# Tracing replacements in a nanobody against a RelE/ParE family toxin

The target was a type II toxin-antitoxin system RelE/ParE family toxin from Synechococcales.

Target sequence: MTLPEVRFLPEALEELLETQRWYGMCEPALANDFAQTVASAVERIRHSPQSFPLIHGRIRRLVLSRFPYAIYFREQGAEILVIALHGRQDPRRWQRRS

Starting nanobody, numbered sequentially along the chain: QVQLVESGGGLVQAGGSLRLSCAASGFTSPILYMAWYRQAPGKEREWVAAIYVPDGDTKYADSVKGRFTISRDNAKNTVYLQMNSLKPEDTAVYYCYVISSSIYWGQGTQVTVSA

A model of the two together, with the target as the first chain:
Amino acid sequence: MTLPEVRFLPEALEELLETQRWYGMCEPALANDFAQTVASAVERIRHSPQSFPLIHGRIRRLVLSRFPYAIYFREQGAEILVIALHGRQDPRRWQRRS
Amino acid sequence: QVQLVESGGGLVQAGGSLRLSCAASGFTSPILYMAWYRQAPGKEREWVAAIYVPDGDTKYADSVKGRFTISRDNAKNTVYLQMNSLKPEDTAVYYCYVISSSIYWGQGTQVTVSA
């Protein structure tokens, strides 16, 4: 069985890279710890997307370990679409993307 | 279809050198970030080195600074890891990691450094 492809919306990619770069202003190891944490989270999502709670409609949320951010995603056919990566803020910022 | 193919791994004596390659093909969106990670048996995967593609900025883990060099062939979408002064602690499966429209991992190439 082929695992689903995970695809990021452009806004989610921007959030990922901006956050990664922001941590890198503190120190390079922190930026790369964040990147690895996100990558590991995406693999967890890929393997068991339905193990994460629905928080709004078809959107599920994974809260990152050790960082105050979450990944917001939904299943879309044979792939998984990441719609946002950001802190626990006003949910209306990503609900329009769903 | 997107492919990442690592090569260049193998068995080498401590103090030796290896050059890893990761050839990226099938990408229809810009590649934004390329990196190497490694995983030793029973350990978590750890970051080694990275390039932020738009500006060419490179970063290294402290454990490899001065010994490893990451570089990119802009024309071929290929990233390299030149590993010098290898130590037994560098023994691991090395993985290519790319951010483009998604996050992509290569299949890994084994590097074994004997004393």

All structures and binding outcomes here were computed predictions, not measurements.

## 1. S102N and I103F

The first candidate combined S102N and I103F in the binder's CDR3 loop and was predicted to bind far more weakly than the start. Originally, S102 hydrogen-bonded to the backbone of target V6, while I103 nestled against target F8, A39 and V42. The candidate could not be placed reliably, so crowding by the larger phenylalanine remained only a guess.

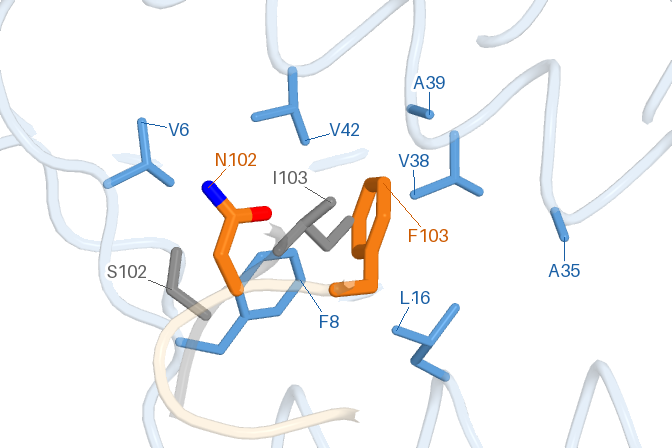
I103F and S102N, with old side chains gray, new ones orange and target residues, including V6, F8 and V42, blue. In every panel, a dashed line is a polar contact in that particular model; the text follows the consensus of the predictions, so the two can differ.

## 2. L32R

L32R, in CDR1, was predicted to stabilize the complex and became the running best. Leucine had rested against target L17. Arginine kept that contact and added a salt bridge to target E14, probably benefiting from a long nonpolar stem tipped with positive charge. Elsewhere, binder D57 gained a salt bridge to target R21, binder Y37 and I99 gained contacts, and binder Y97 left target A39.

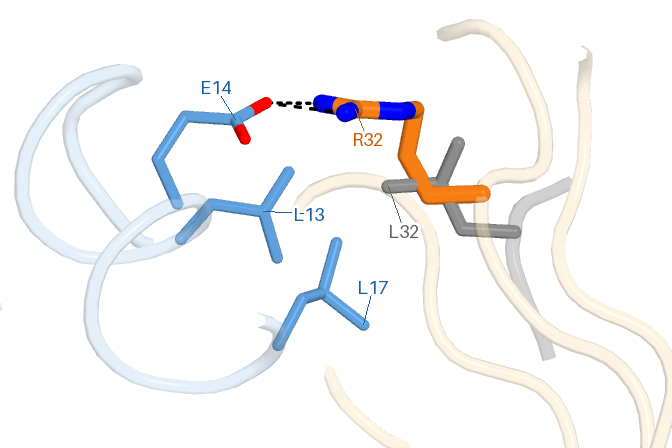
L32R beside target L13, E14 and L17.

## 3. I99G

With I99G in CDR3, the nanobody was predicted to bind much more weakly than the running best. Isoleucine had covered L16 and L17 on a target helix. No dependable binding arrangement emerged for glycine, which presumably left those hydrophobic residues uncovered and may also have loosened the loop.

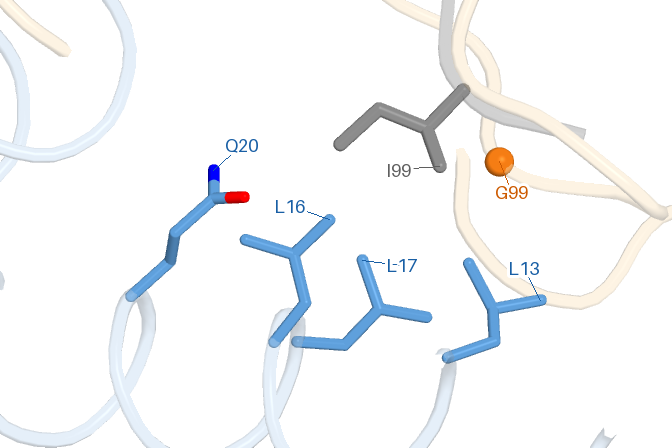
I99G near target L16 and L17.

## 4. R32I and D57E

Pairing R32I with the CDR2 replacement D57E was predicted to destabilize the complex severely. Binder R32 and D57 had formed salt bridges with target E14 and R21, respectively. Isoleucine could not supply the first, and the longer glutamate might have disturbed the second, but the candidate's position was too uncertain to tell.

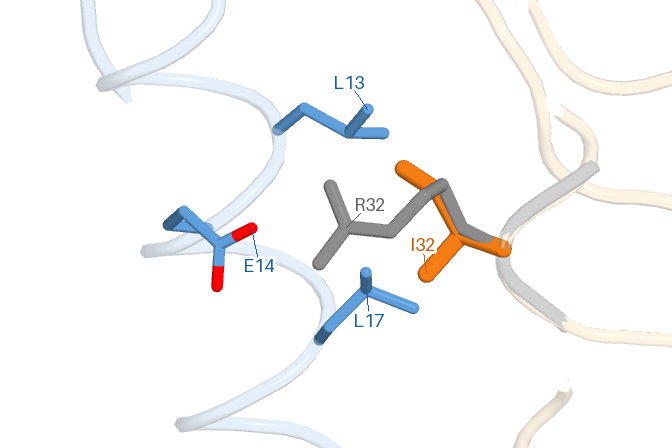
R32I laid onto the earlier design's pose, near target E14 and L17.

## 5. D55E and I103L

A candidate carrying D55E in CDR2 and I103L in CDR3 was predicted to bind more tightly, and both replacements joined the running best. I103 had by then been lying against target L16 and A39, whereas leucine met target F8, V38 and V42. Binder position 55 exchanged its salt bridge with target R21 for a glancing contact. A better hydrophobic fit plausibly outweighed that loss, although neither replacement was tested alone.

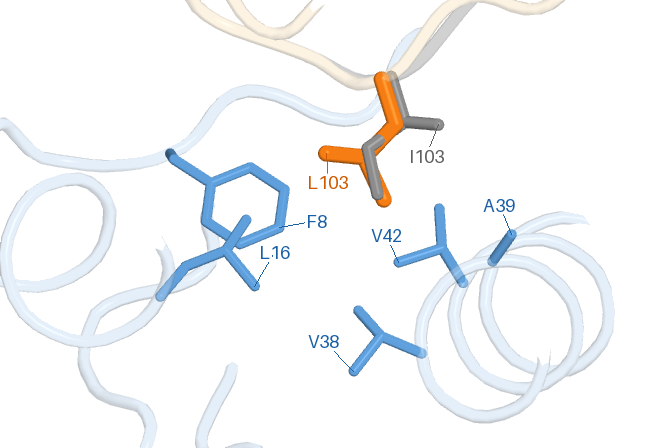
I103L among target F8, L16, V38, A39 and V42.

## 6. Y97R and Y104F

Together, Y97R and Y104F in CDR3 were predicted to destabilize the complex greatly. Y97 had lacked a consistent partner, and arginine only grazed target A35 and A39. Phenylalanine lost Y104's faint contact with target E5. These small changes did not explain so large a setback.

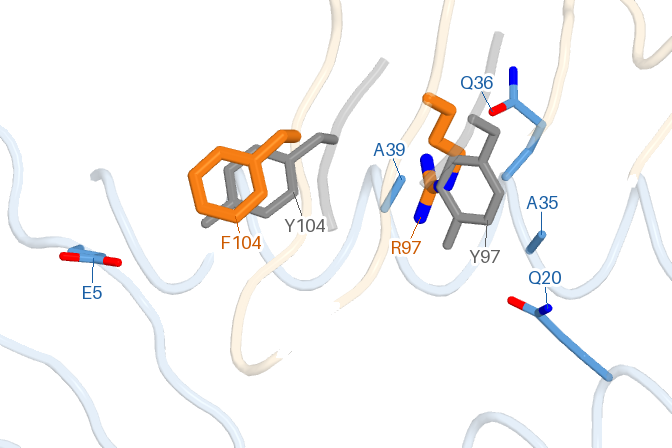
Y97R and Y104F with target E5, A35 and A39.

## 7. Y52W and S101L

The nanobody was predicted to bind more weakly with Y52W in CDR2 and S101L in CDR3. Tryptophan retained tyrosine's contact with target R21 and added target Q20. Leucine preserved the backbone hydrogen bond to target F8 and reached target R7. The added contacts left the decline unexplained, though greasy bulk may have suited these polar neighbours poorly.

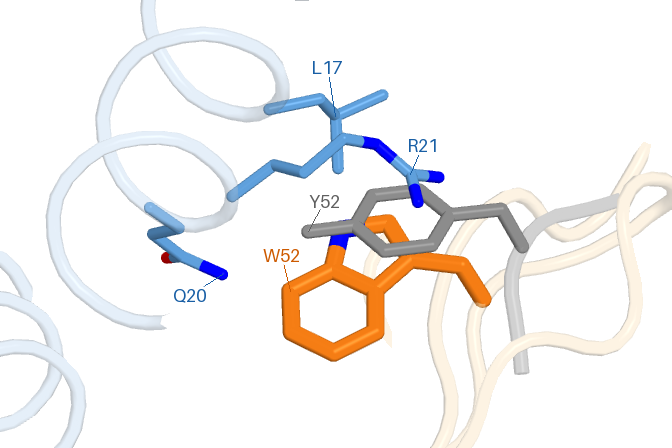
Y52W beside target L17, Q20 and R21.

## 8. Y52K and S100D

Y52K combined with the CDR3 replacement S100D was predicted to bind far more weakly. Y52 had leaned on target R21, and S100 had brushed target L13. The candidate had no trustworthy placement, but lysine beside a positive arginine and aspartate beside a nonpolar leucine were both plausible liabilities.

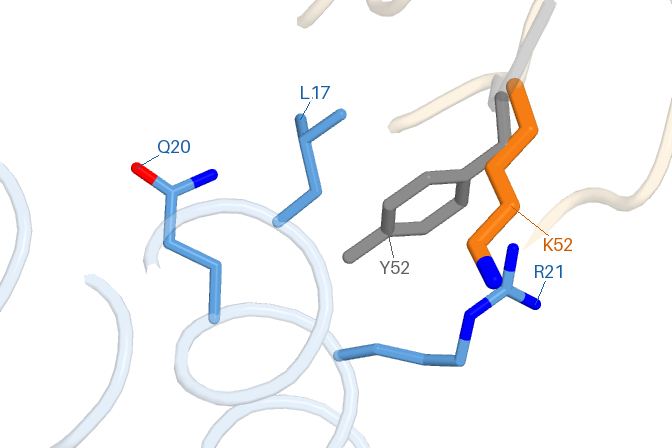
Y52K laid onto the earlier design's pose, near target Q20 and R21.

## 9. Y33F and Y52R

Introducing Y33F in CDR1 alongside Y52R was predicted to destabilize the complex sharply. Y33 had lightly touched target L17 and Q20, while Y52 lay against target R21. The new contacts could not be established. Repulsion from R21 would fit both this result and the lysine candidate, though losing Y33's hydroxyl could also have mattered.

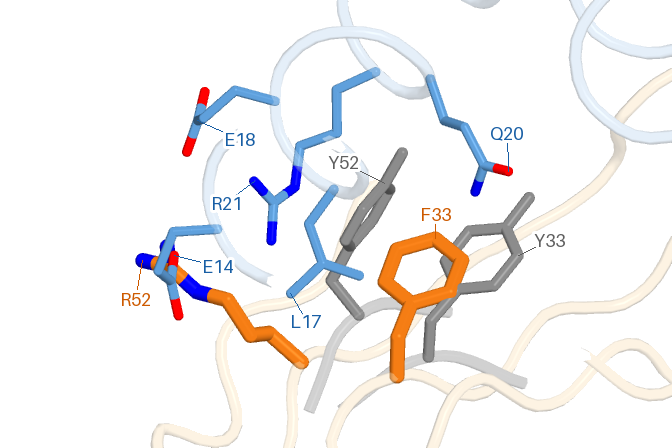
Y52R and Y33F near target L17, Q20 and R21.

## 10. Y97V and L103F

The candidate with Y97V and L103F was predicted to bind more weakly. Neither residue at binder position 97 engaged the target consistently. Phenylalanine kept target V38 but traded F8 and V42 for L16 and A39, suggesting that a rigid ring fitted less well than leucine. New contacts from binder Y33 to target Q20 and binder S101 to target R7 did not compensate.

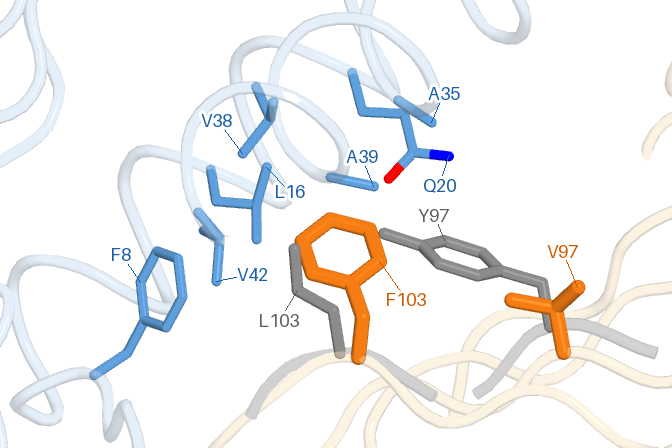
L103F and Y97V with target F8, L16, V38, A39 and V42.

## 11. Y33H and E55D

Y33H, together with the reversion E55D, was predicted to destabilize the complex substantially. Histidine settled against target L17, which tyrosine had only skimmed, and aspartate regained the salt bridge to target R21. Both looked like gains, so the contacts did not account for the outcome.

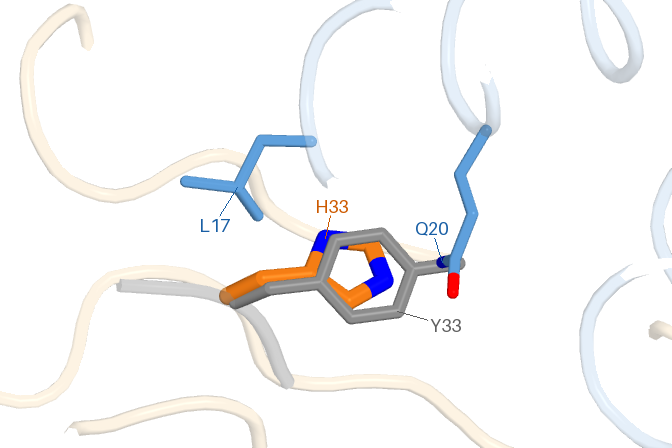
Y33H beside target L17 and Q20.

## 12. S101D and Y104K

With S101D and Y104K, the nanobody was predicted to bind more tightly, giving a new running best. Aspartate kept serine's backbone hydrogen bond to target F8 and formed a salt bridge with R7 on the same strand. Lysine turned a marginal contact with target E5 into another salt bridge. Matching these charges apparently outweighed the loss of binder S102's hydrogen bond to target V6.

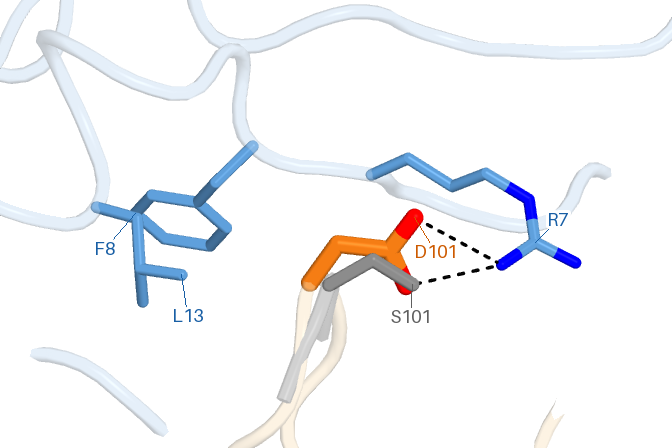
S101D with target R7, F8 and L13.

## 13. S100A and S102V

S100A and S102V were predicted to stabilize the complex, and both were carried forward. Alanine, like the serine before it, scarcely reached target L13. Valine replaced a faint contact with target V6 by lying against target E5 and R7. It may have covered the nonpolar stems of those charged side chains, although a contribution from alanine could not be excluded.

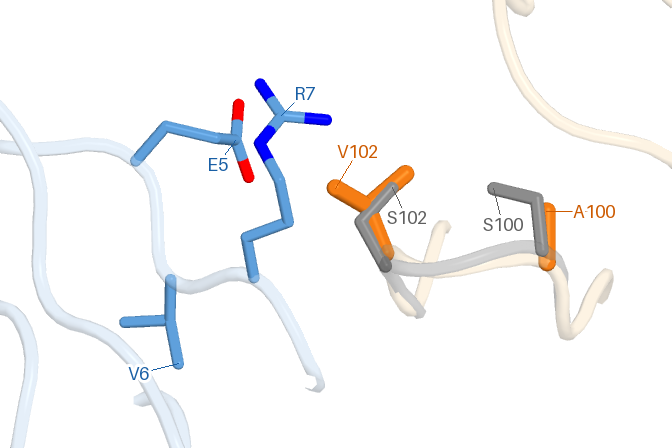
S102V and S100A with target E5, V6 and R7.

## 14. I99D

On its own, I99D was predicted to make the nanobody bind far more weakly. Isoleucine had still been covering target L16 and L17, and aspartate yielded no reliable arrangement. Burying a charge against leucines would be costly. Together with the glycine candidate, this suggested that the position needed hydrophobic bulk.

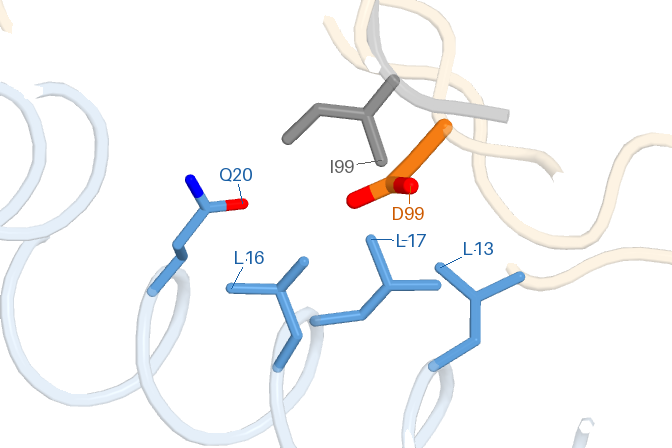
I99D near target L16 and L17.

## 15. D101S and V102S

Restoring two serines through D101S and V102S was predicted to destabilize the complex. The backbone hydrogen bond to target F8 survived, but aspartate's salt bridge to target R7 disappeared, as did valine's contacts with target E5 and R7. At least one of these side chains therefore seemed to add something beyond backbone pairing.

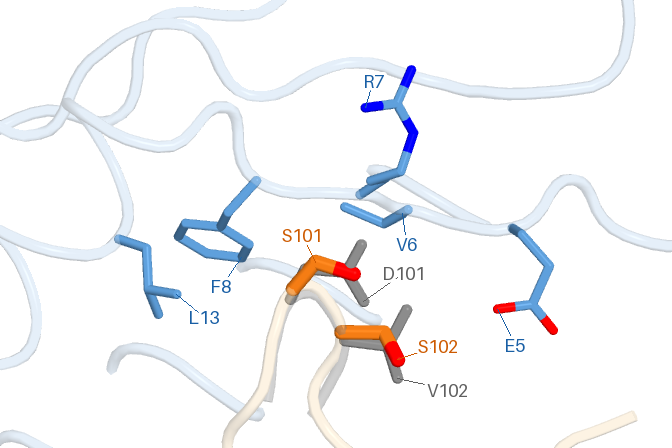
D101S and V102S along target E5, V6, R7 and F8.

## 16. A100K and D101W

A candidate bearing A100K and D101W was predicted to bind much more weakly. A100 had sat just within reach of target L13, and D101 had engaged target R7 and F8. The new geometry was uncertain, but losing the negative charge or crowding the strand with two large side chains could have been responsible.

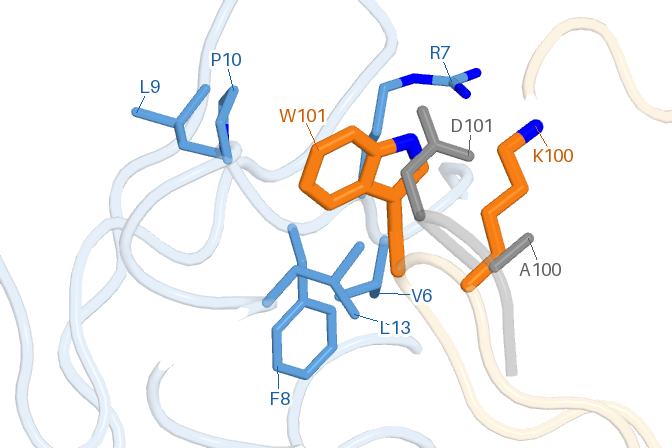
D101W and A100K laid onto the earlier design's pose, near target R7, F8 and L13.

## 17. R32Q and V102N

R32Q with V102N was predicted to destabilize the complex markedly. Glutamine stayed against target L17 but lost the salt bridge to target E14. Asparagine exchanged valine's contacts with target E5 and R7 for a hydrogen bond to E5. Either loss might have mattered, and new contacts from binder L103 and W105 to target A39 did not offset them.

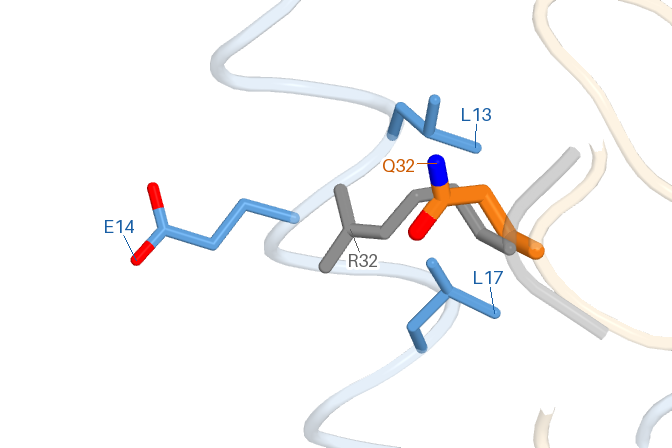
R32Q beside target L13, E14 and L17.

## The overall best design

Candidate 13 finished as the running best and was predicted to bind far more tightly than the start. It carried L32R, D55E, S100A, S101D, S102V, I103L and Y104K.

Final sequence: QVQLVESGGGLVQAGGSLRLSCAASGFTSPIRYMAWYRQAPGKEREWVAAIYVPEGDTKYADSVKGRFTISRDNAKNTVYLQMNSLKPEDTAVYYCYVIADVLKWGQGTQVTVSA

Its interface was modelled with confidence. Binder E55 now formed a salt bridge with target R21, a reminder that contacts could shift without a residue being replaced again.

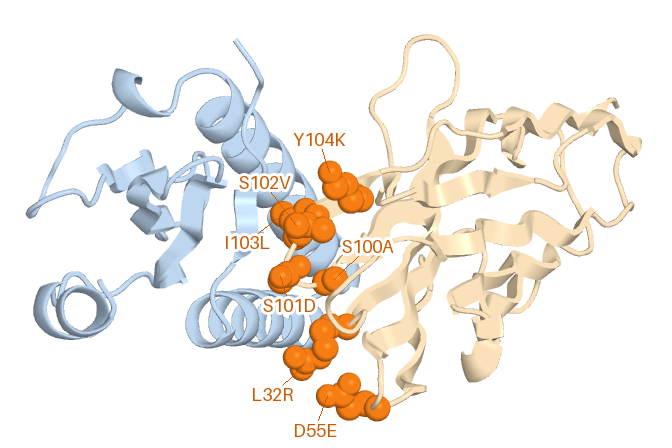
The whole final complex, with the target pale blue, the binder pale orange and side chains differing from the start as orange spheres.

## What this target wanted from a binder

The predictions favored aliphatic side chains against the target's hydrophobic surface: binder I99 on target L16 and L17, and binder L103 on target F8 and V42. Around these, they favored complementary charges, pairing binder R32 with target E14, binder D101 with target R7, binder K104 with target E5, and binder E55 and D57 with target R21.

Along the target's strand, the preferred design held a backbone hydrogen bond from binder position 101 to target F8, flanked by compact A100 and V102. It also retained its aromatics, with binder Y33 and Y52 around target Q20 and R21, and framework Y37 and W47 around target N32.

The predictions argued against glycine or aspartate at binder position 99. They also disfavored candidates with positive charge at 52, either charge at 100, phenylalanine at 103 or a neutral residue at 32. Only positions 32 and 99 were changed alone, so the other preferences remained more tentative.